Side-chain changes in a nanobody against a thioredoxin-like protein

The target was a thioredoxin-like protein from Pseudomonadota: MHRKLLPALVMAATAFSPALATAAELLMLEQPGCAWCARFNAEIAPAWPKTDEGRRAPLRRVDITMPWPEDLVDVRKERFTPTFVLMEDGKEVGRLIGYVGDEFFWFRIGELLSKLPADDS

The starting nanobody, numbered sequentially along its chain like the target, was: DVQLVESGGGLVQAGGSLRLSCAASGFTLSKYSLYWGRQAPGKGREWVSGILNDGDRKAYASSVKGRFTISRDNAKNTLYLQMNNLKPEDTALYYCAKSEWIGDVLQFYWGQGTQVTVSS

Predicted complex (target, then binder):
Amino acid sequence: MHRKLLPALVMAATAFSPALATAAELLMLEQPGCAWCARFNAEIAPAWPKTDEGRRAPLRRVDITMPWPEDLVDVRKERFTPTFVLMEDGKEVGRLIGYVGDEFFWFRIGELLSKLPADDS
Amino acid sequence: DVQLVESGGGLVQAGGSLRLSCAASGFTLSKYSLYWGRQAPGKGREWVSGILNDGDRKAYASSVKGRFTISRDNAKNTLYLQMNNLKPEDTALYYCAKSEWIGDVLQFYWGQGTQVTVSS
């Protein structure tokens, strides 16, 4: 009985890339039964990770009816959902309250992302 | 003394066209995202179109998409709204605006407005 074991060590040593080190994320403050949240989930969310915007600021969902995550204790709570909060290095850069359709969302998110430092280009 | 001054409004028949202008003074247009909004009689103000300060991205309300075109001329420090195939429901006072981040709050600065009246 002999098992060929691949060394698991090989995979861990090459994962680090400083060029991919962005600390931005987009919080989506949401709650169950939110109709405009459902509309965002249908119109934007499936494409978000495939866009430059979504790759720069990955979406993180926060249910406002649950206890806040400890890393977000300094983020101002908001009762209107959806609310989008842009975070950079753990600090709030700005926010969008509400969702009224896809074209205005893309425009407003572009304004919000313009507050981030430019990537190297 | 930031100012935004709209012009080019007027009376036009349905199906007609108008071009609105928004002359900016006291600031450089190319540094700000810019908007057109409108307020019809008895209604709240609604946004119509926006253009990002990168010059490439534009947004339109669904009611005007395909009929209105936002543009700007940075050399003239002027924002434009070309309005084609106008309808009576486009009758409103039209405002331009710039936006600016004050901390984490997006602040809007509006002009005085120019009246557009579309007769049937």

All structures and binding effects were computed rather than measured, and they may be mistaken.

Predicted affinity after p.Arg57Gly stood below that of the starting design, which remained the parent, the best design so far. Arg57, in the binder's CDR2 loop, had formed a salt bridge with target Glu53. Glycine removed both the charge and the long side chain, and the variant could not be placed reliably on the target.

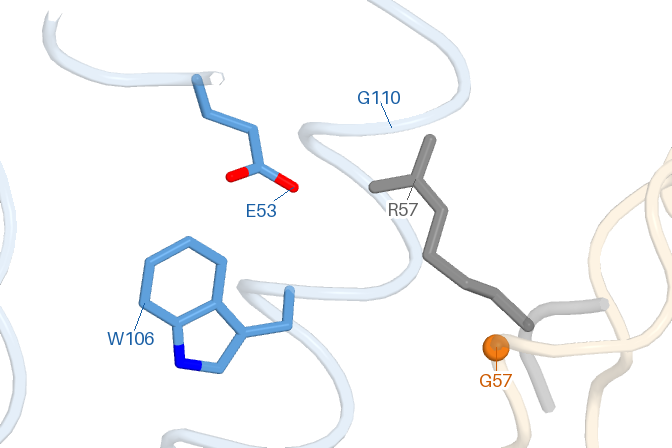
The p.Arg57Gly site, with the old side chain in gray, the new residue in orange, and target Glu53, Trp106 and Gly110 in blue. Only one of the repeated predictions is pictured each time, with dashes for its possible hydrogen bonds; the discussion ignores those that don't recur across predictions.

For p.Leu106Asp, in CDR3, the computed verdict was an impaired binder. Leu106 had only grazed target Arg108 and Glu111. Aspartate could in principle attract the first and repel the second, but no dependable pose emerged to show what it did. The parent was retained.

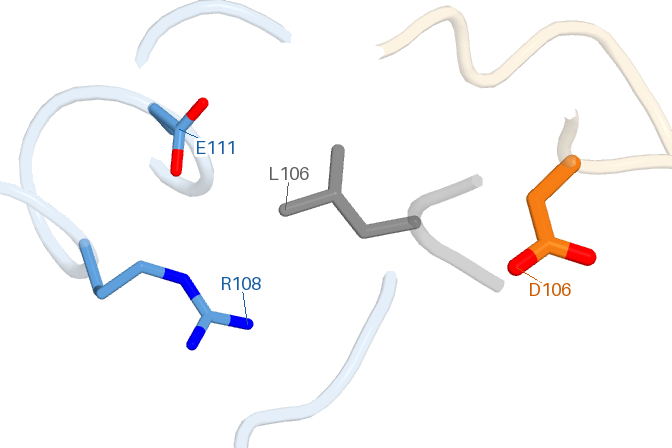
The p.Leu106Asp variant laid onto the parent's pose, beside target Arg108 and Glu111.

The CDR2 change p.Leu52Asn was classed as improving predicted affinity, and this variant became the parent. Asparagine packed against target Phe107, as leucine had. Elsewhere, binder Ser33 exchanged packing for a hydrogen bond with target Glu111, while binder Tyr35 and Trp101 gained packing against target Arg108 and Gly94, respectively. The Arg57 salt bridge was lost. The smaller, polar residue may have let its neighbors settle better against the target helix.

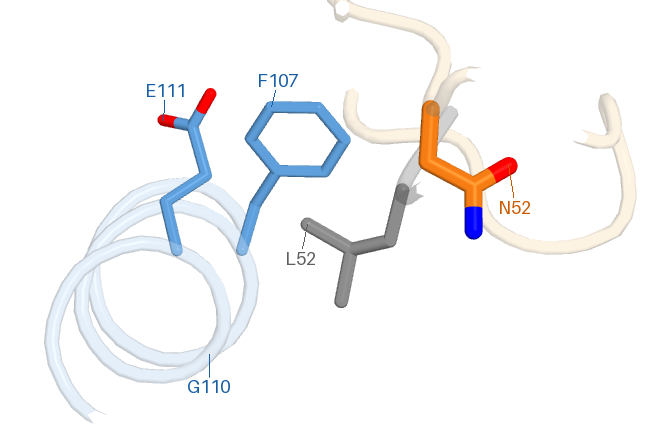
The p.Leu52Asn site with target Phe107, Gly110 and Glu111.

With p.Tyr35Ile, modelled binding came out far weaker than for the parent. Tyr35, in CDR1, had rested against target Phe104, Phe107 and Arg108 and hydrogen-bonded to Glu111. Isoleucine gave no trustworthy pose, probably because a short, branched side chain supplied neither the ring nor the hydroxyl. Tyrosine stayed.

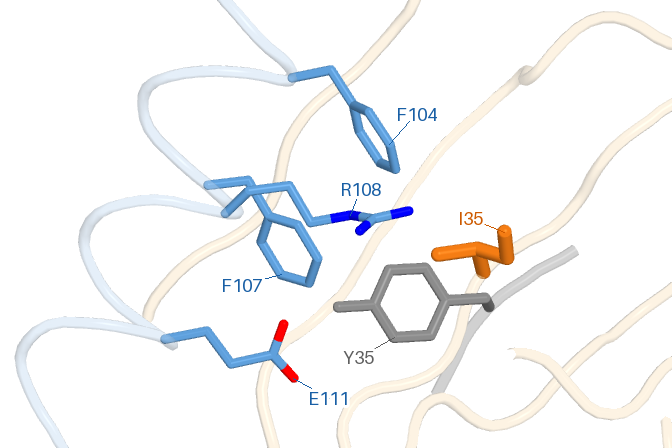
The p.Tyr35Ile site with target Phe104, Phe107, Arg108 and Glu111.

The variant combining p.Gly50Asn and p.Arg57Lys in CDR2 was expected to bind far less tightly than the parent and was dropped. Gly50 had lightly touched target Phe104 and Phe107, and Arg57 had hydrogen-bonded to the backbone of target Trp106. The new pose was uncertain. Asparagine may have crowded the rings, or lysine may have been a poor substitute for arginine, but the two effects could not be separated.

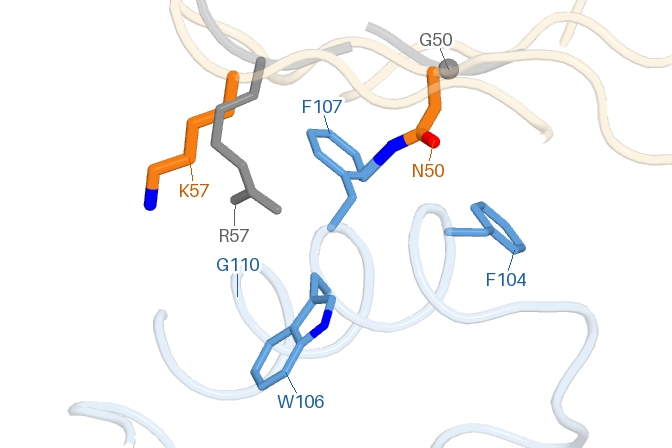
The p.Gly50Asn and p.Arg57Lys sites with target Phe104, Trp106, Phe107 and Gly110.

Predicted affinity after p.Val105Thr stood about level with that of the parent, which was kept. This CDR3 valine had made no consistent contact. Threonine added a hydrogen bond to target Arg76, while binder Tyr35 lost its packing against target Arg108, so gain and loss may have cancelled.

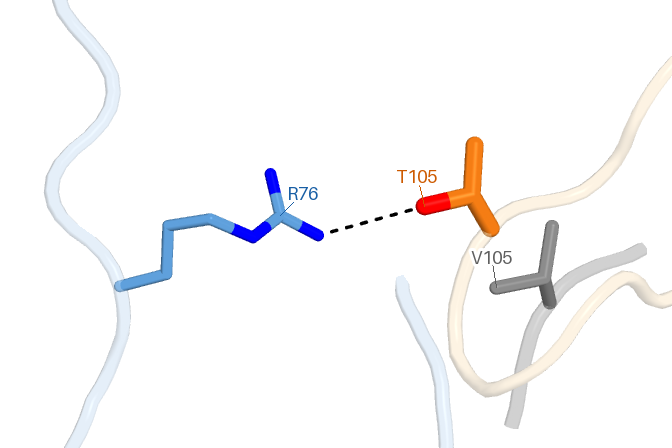
The p.Val105Thr site with target Arg76.

The computed verdict on p.Ser33Thr, in CDR1, was an equivalent binder, and the parent stayed. Serine had packed against target Phe107 and hydrogen-bonded to Glu111. Threonine, with its extra methyl group, packed against both but lacked the hydrogen bond, apparently an even trade.

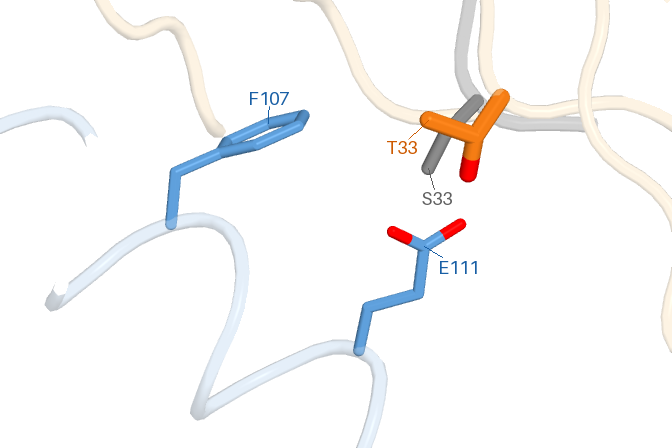
The p.Ser33Thr site with target Phe107 and Glu111.

Predicted affinity for p.Ser33Arg was classed as compromised, and the change was set aside. Arginine lay against target Phe107 and Glu111, but it lost serine's hydrogen bond and formed no salt bridge in return. An opposite charge near the glutamate was apparently not enough without suitable geometry.

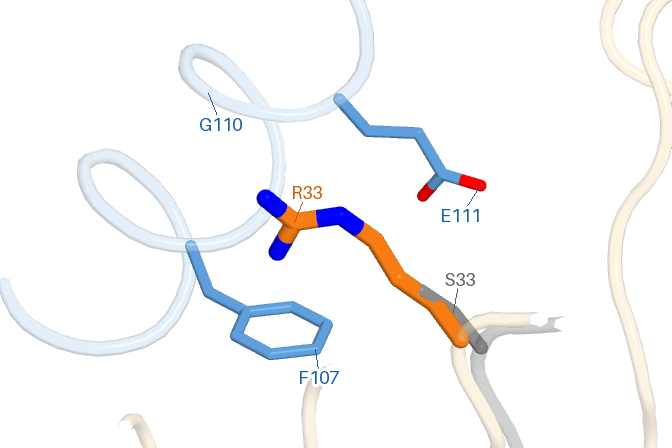
The p.Ser33Arg site with target Phe107, Gly110 and Glu111.

With p.Asp104Gly, modelled binding came out far stronger, and this variant became the parent. The CDR3 aspartate had packed against target Val93 but sat near the like charge of target Glu92. Glycine instead made a backbone-to-backbone hydrogen bond with target Arg95. Relief of repulsion, together with a more flexible backbone, probably let the loop fit the target strand.

The effects spread. Binder Tyr35 switched its hydrogen bond from target Glu111 to Arg108, and binder Trp101 gained a hydrogen bond to Glu111 as binder Ser99 lost its own. Trp101 also moved its packing from target Gly94 to Leu96.

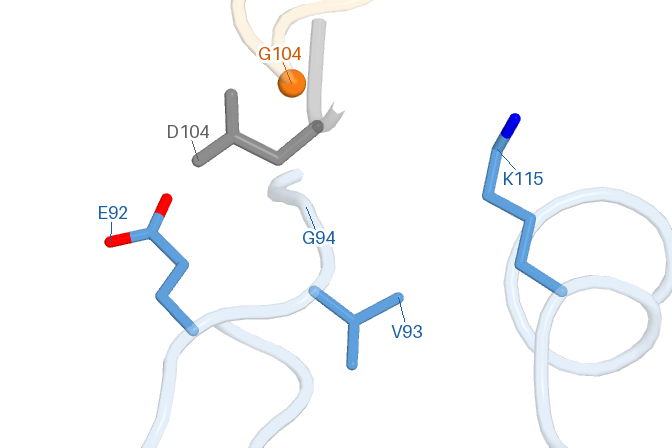
The p.Asp104Gly site with target Glu92, Val93, Gly94 and Lys115.

Made on this new parent, p.Ser33Thr was expected to bind about equally well and was not adopted. This time threonine preserved both the packing against target Phe107 and the hydrogen bond to Glu111, although binder Ala59 and Lys65 lost packing against target Glu103. Either small hydroxyl residue seemed to suit the position.

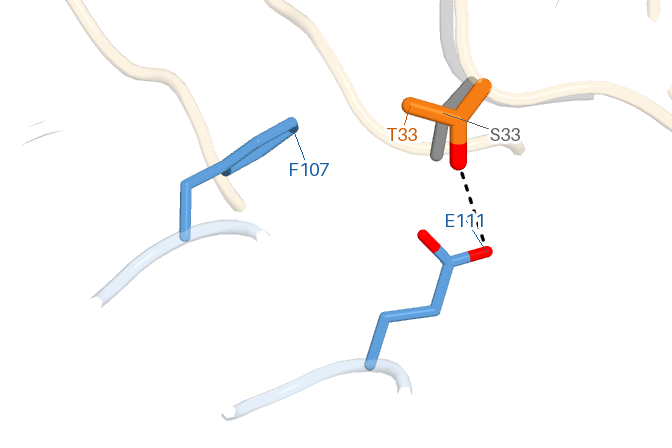
Close-up of p.Ser33Thr beside target Phe107 and Glu111.

Predicted affinity after p.Ser33Gly together with p.Gly103Leu stood below that of the parent, so neither was kept. Gly33 gave up serine's contacts and only brushed target Glu111. In CDR3, Leu103 just reached target Arg76, where glycine had had no steady partner. Binder Tyr35 and Ser99 regained hydrogen bonds to Glu111, and binder Val105 packed against target Ile97. However, the hydrogen bonds from Tyr35 to target Arg108 and from the binder's Tyr60 backbone to target Glu103 disappeared, as did Trp101's packing against target Leu96. This variant alone could not assign the loss to either change.

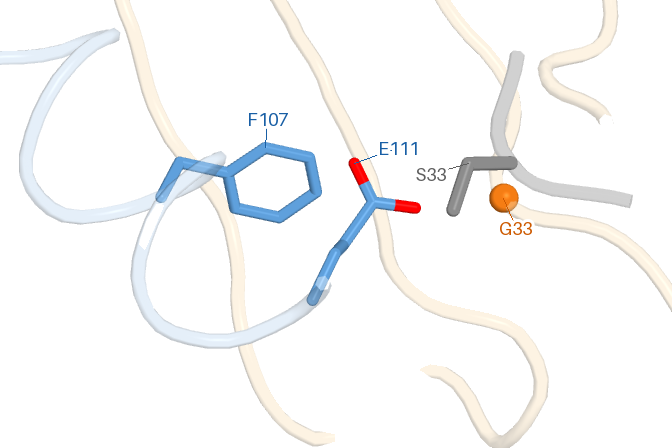
The p.Ser33Gly site with target Phe107 and Glu111.

For p.Tyr35Phe, the computed verdict was a greatly impaired binder, and tyrosine again stayed. Tyr35 had packed against target Phe104 and Phe107 and hydrogen-bonded to Arg108. Phenylalanine lacked only the hydroxyl, yet yielded no reliable pose, suggesting that the ring alone was insufficient.

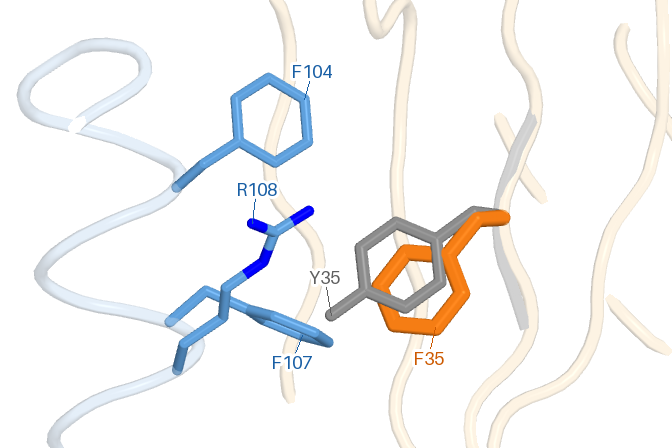
The p.Tyr35Phe variant laid onto the parent's pose, beside target Phe104, Phe107 and Arg108.

Predicted affinity for p.Gly103Arg was classed as essentially unaltered, and the parent was retained. Neither residue held a lasting contact with the target, which probably explained why this CDR3 position tolerated a large, charged side chain.

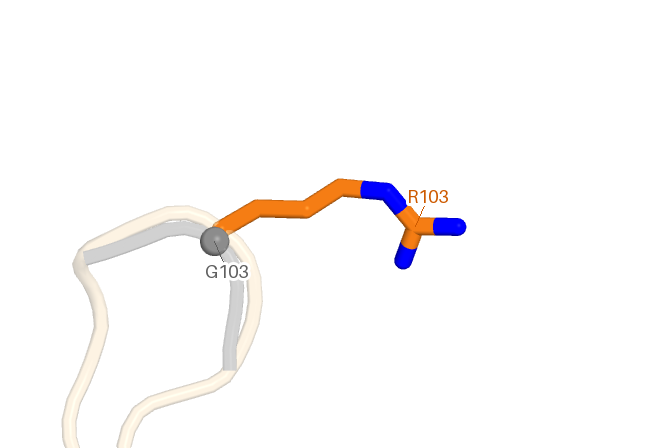
The p.Gly103Arg site, with no target residue near enough to be drawn.

With p.Arg57Ser, modelled binding came out far weaker, and the change was discarded. In this parent Arg57 lay against target Phe107, whereas serine left the pose unresolved. Arginine's partner had differed from parent to parent, so its value may have come from its reach and versatile guanidinium group more than from any one interaction.

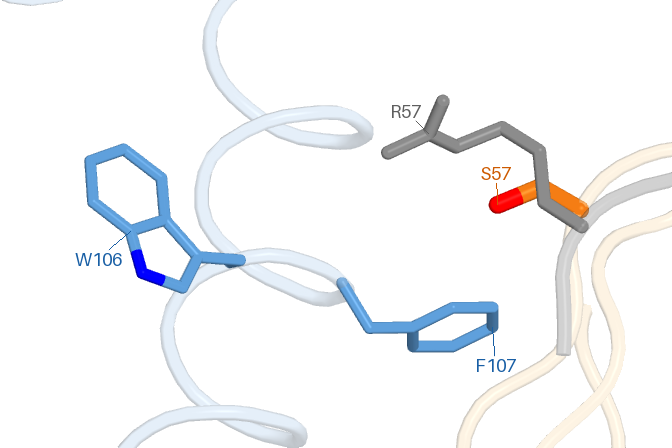
The p.Arg57Ser site with target Trp106 and Phe107.

The p.Ser33Lys variant was expected to bind far less tightly than the parent and was dropped. Serine had packed against target Phe107 and hydrogen-bonded to Glu111, but lysine gave no credible pose. As with arginine, a long, positive side chain probably fitted poorly this close to the helix.

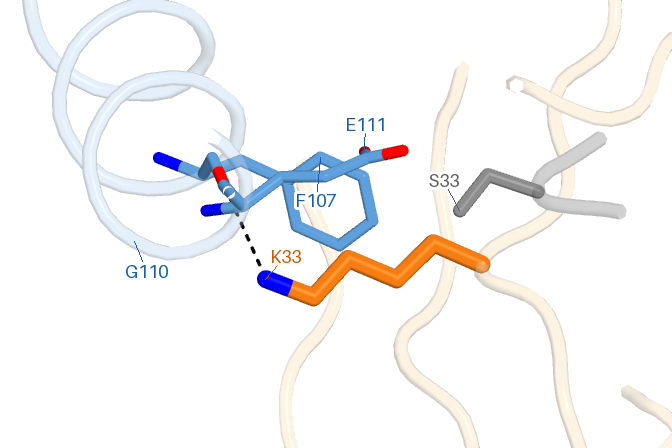
The p.Ser33Lys site with target Phe107, Gly110 and Glu111.

Predicted affinity after p.Ser33Gly alone stood far below that of the parent, which was kept. Glycine lost the packing against target Phe107 and the hydrogen bond to Glu111, which it now scarcely reached. Hydrogen bonds from the binder's Tyr60 backbone to target Glu103 and from binder Trp101 to Glu111 also vanished. Small size was evidently not enough, and Gly33 had probably caused the earlier loss alongside p.Gly103Leu.

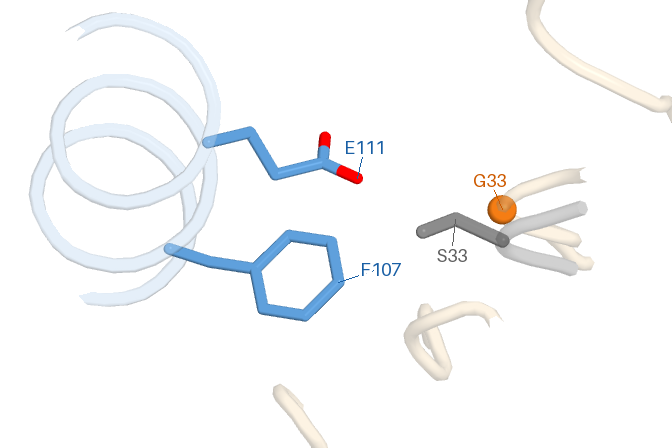
Close-up of p.Ser33Gly beside target Phe107 and Glu111.

For p.Ser33Thr combined with p.Leu106Asp, the computed verdict was a greatly improved binder, and both changes were kept. Thr33 preserved serine's contacts and added packing against target Glu111. Where Leu106 had simply packed against target Arg108, Asp106 formed a salt bridge with it, packed against target Leu112 and made a backbone-to-backbone hydrogen bond with target Val93. The pose shifted and drew in more of the binder's framework: Trp47 met target Leu96, Ala61 met target Val100, and Ser62 bonded to Val100 backbone to backbone. Binder Asn52 lost its packing against target Phe107, and binder Trp101 lost its Leu96 packing and Glu111 hydrogen bond.

Because p.Ser33Thr alone had been neutral on this parent, the aspartate was the likelier source of the gain, although the two may have cooperated. Yet p.Leu106Asp had lowered predicted affinity in the starting design. Its benefit thus seemed to depend on context, perhaps on the prior removal of the binder's nearby Asp104.

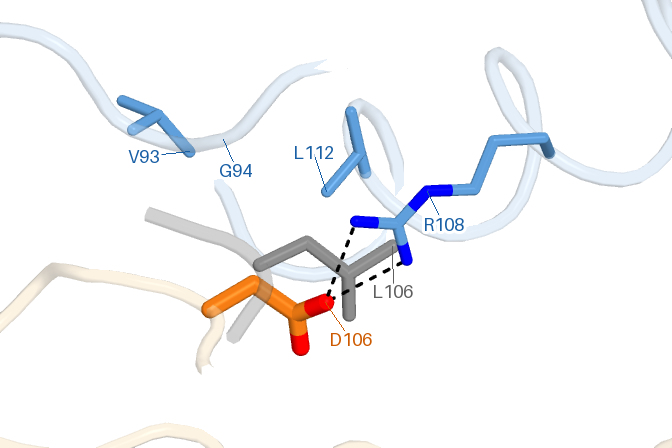
The p.Leu106Asp site, with the old binder laid onto the new pose, beside target Val93, Gly94, Arg108 and Leu112.

This last variant was the best overall, with a confidently modelled interface and predicted binding far stronger than at the start. It carried p.Ser33Thr, p.Leu52Asn, p.Asp104Gly and p.Leu106Asp: DVQLVESGGGLVQAGGSLRLSCAASGFTLSKYTLYWGRQAPGKGREWVSGINNDGDRKAYASSVKGRFTISRDNAKNTLYLQMNNLKPEDTALYYCAKSEWIGGVDQFYWGQGTQVTVSS

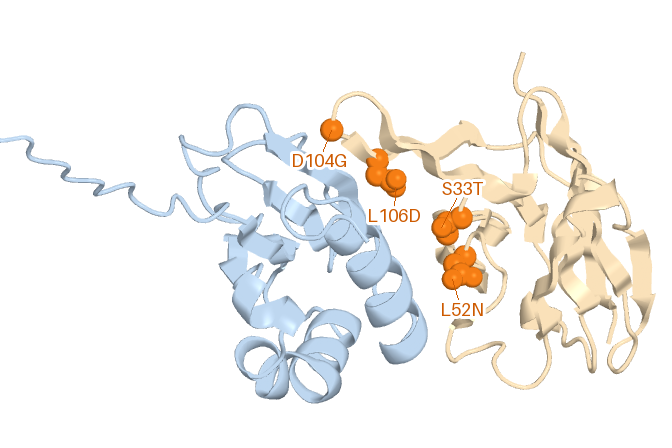
The whole final complex, with the target pale blue, the binder pale orange and the side chains that differ from the start as orange spheres.

The predictions favored a binder that covered Phe104 and Phe107 on the target helix and gave the surrounding charged residues well-placed partners. On the binder, that meant serine or threonine at position 33 for target Glu111, tyrosine at 35 for the two rings and Arg108, and asparagine over leucine at 52. In CDR3 they favored glycine at 104 and, with the other changes present, aspartate at 106 facing target Arg108. Binder Trp47, Ala59, Trp101 and Phe108 supplied further packing, while binder Tyr60 and Lys65 held target Glu103, and binder Ala61 and Ser62 held target Val100.

The predictions also favored keeping binder Arg57, although the final contacts did not explain why. They disfavored glycine or long, positive side chains at 33, isoleucine or phenylalanine at 35, and a negative charge at 104 beside target Glu92. Arginine at 103 and threonine at 105 were tolerated but brought no predicted gain.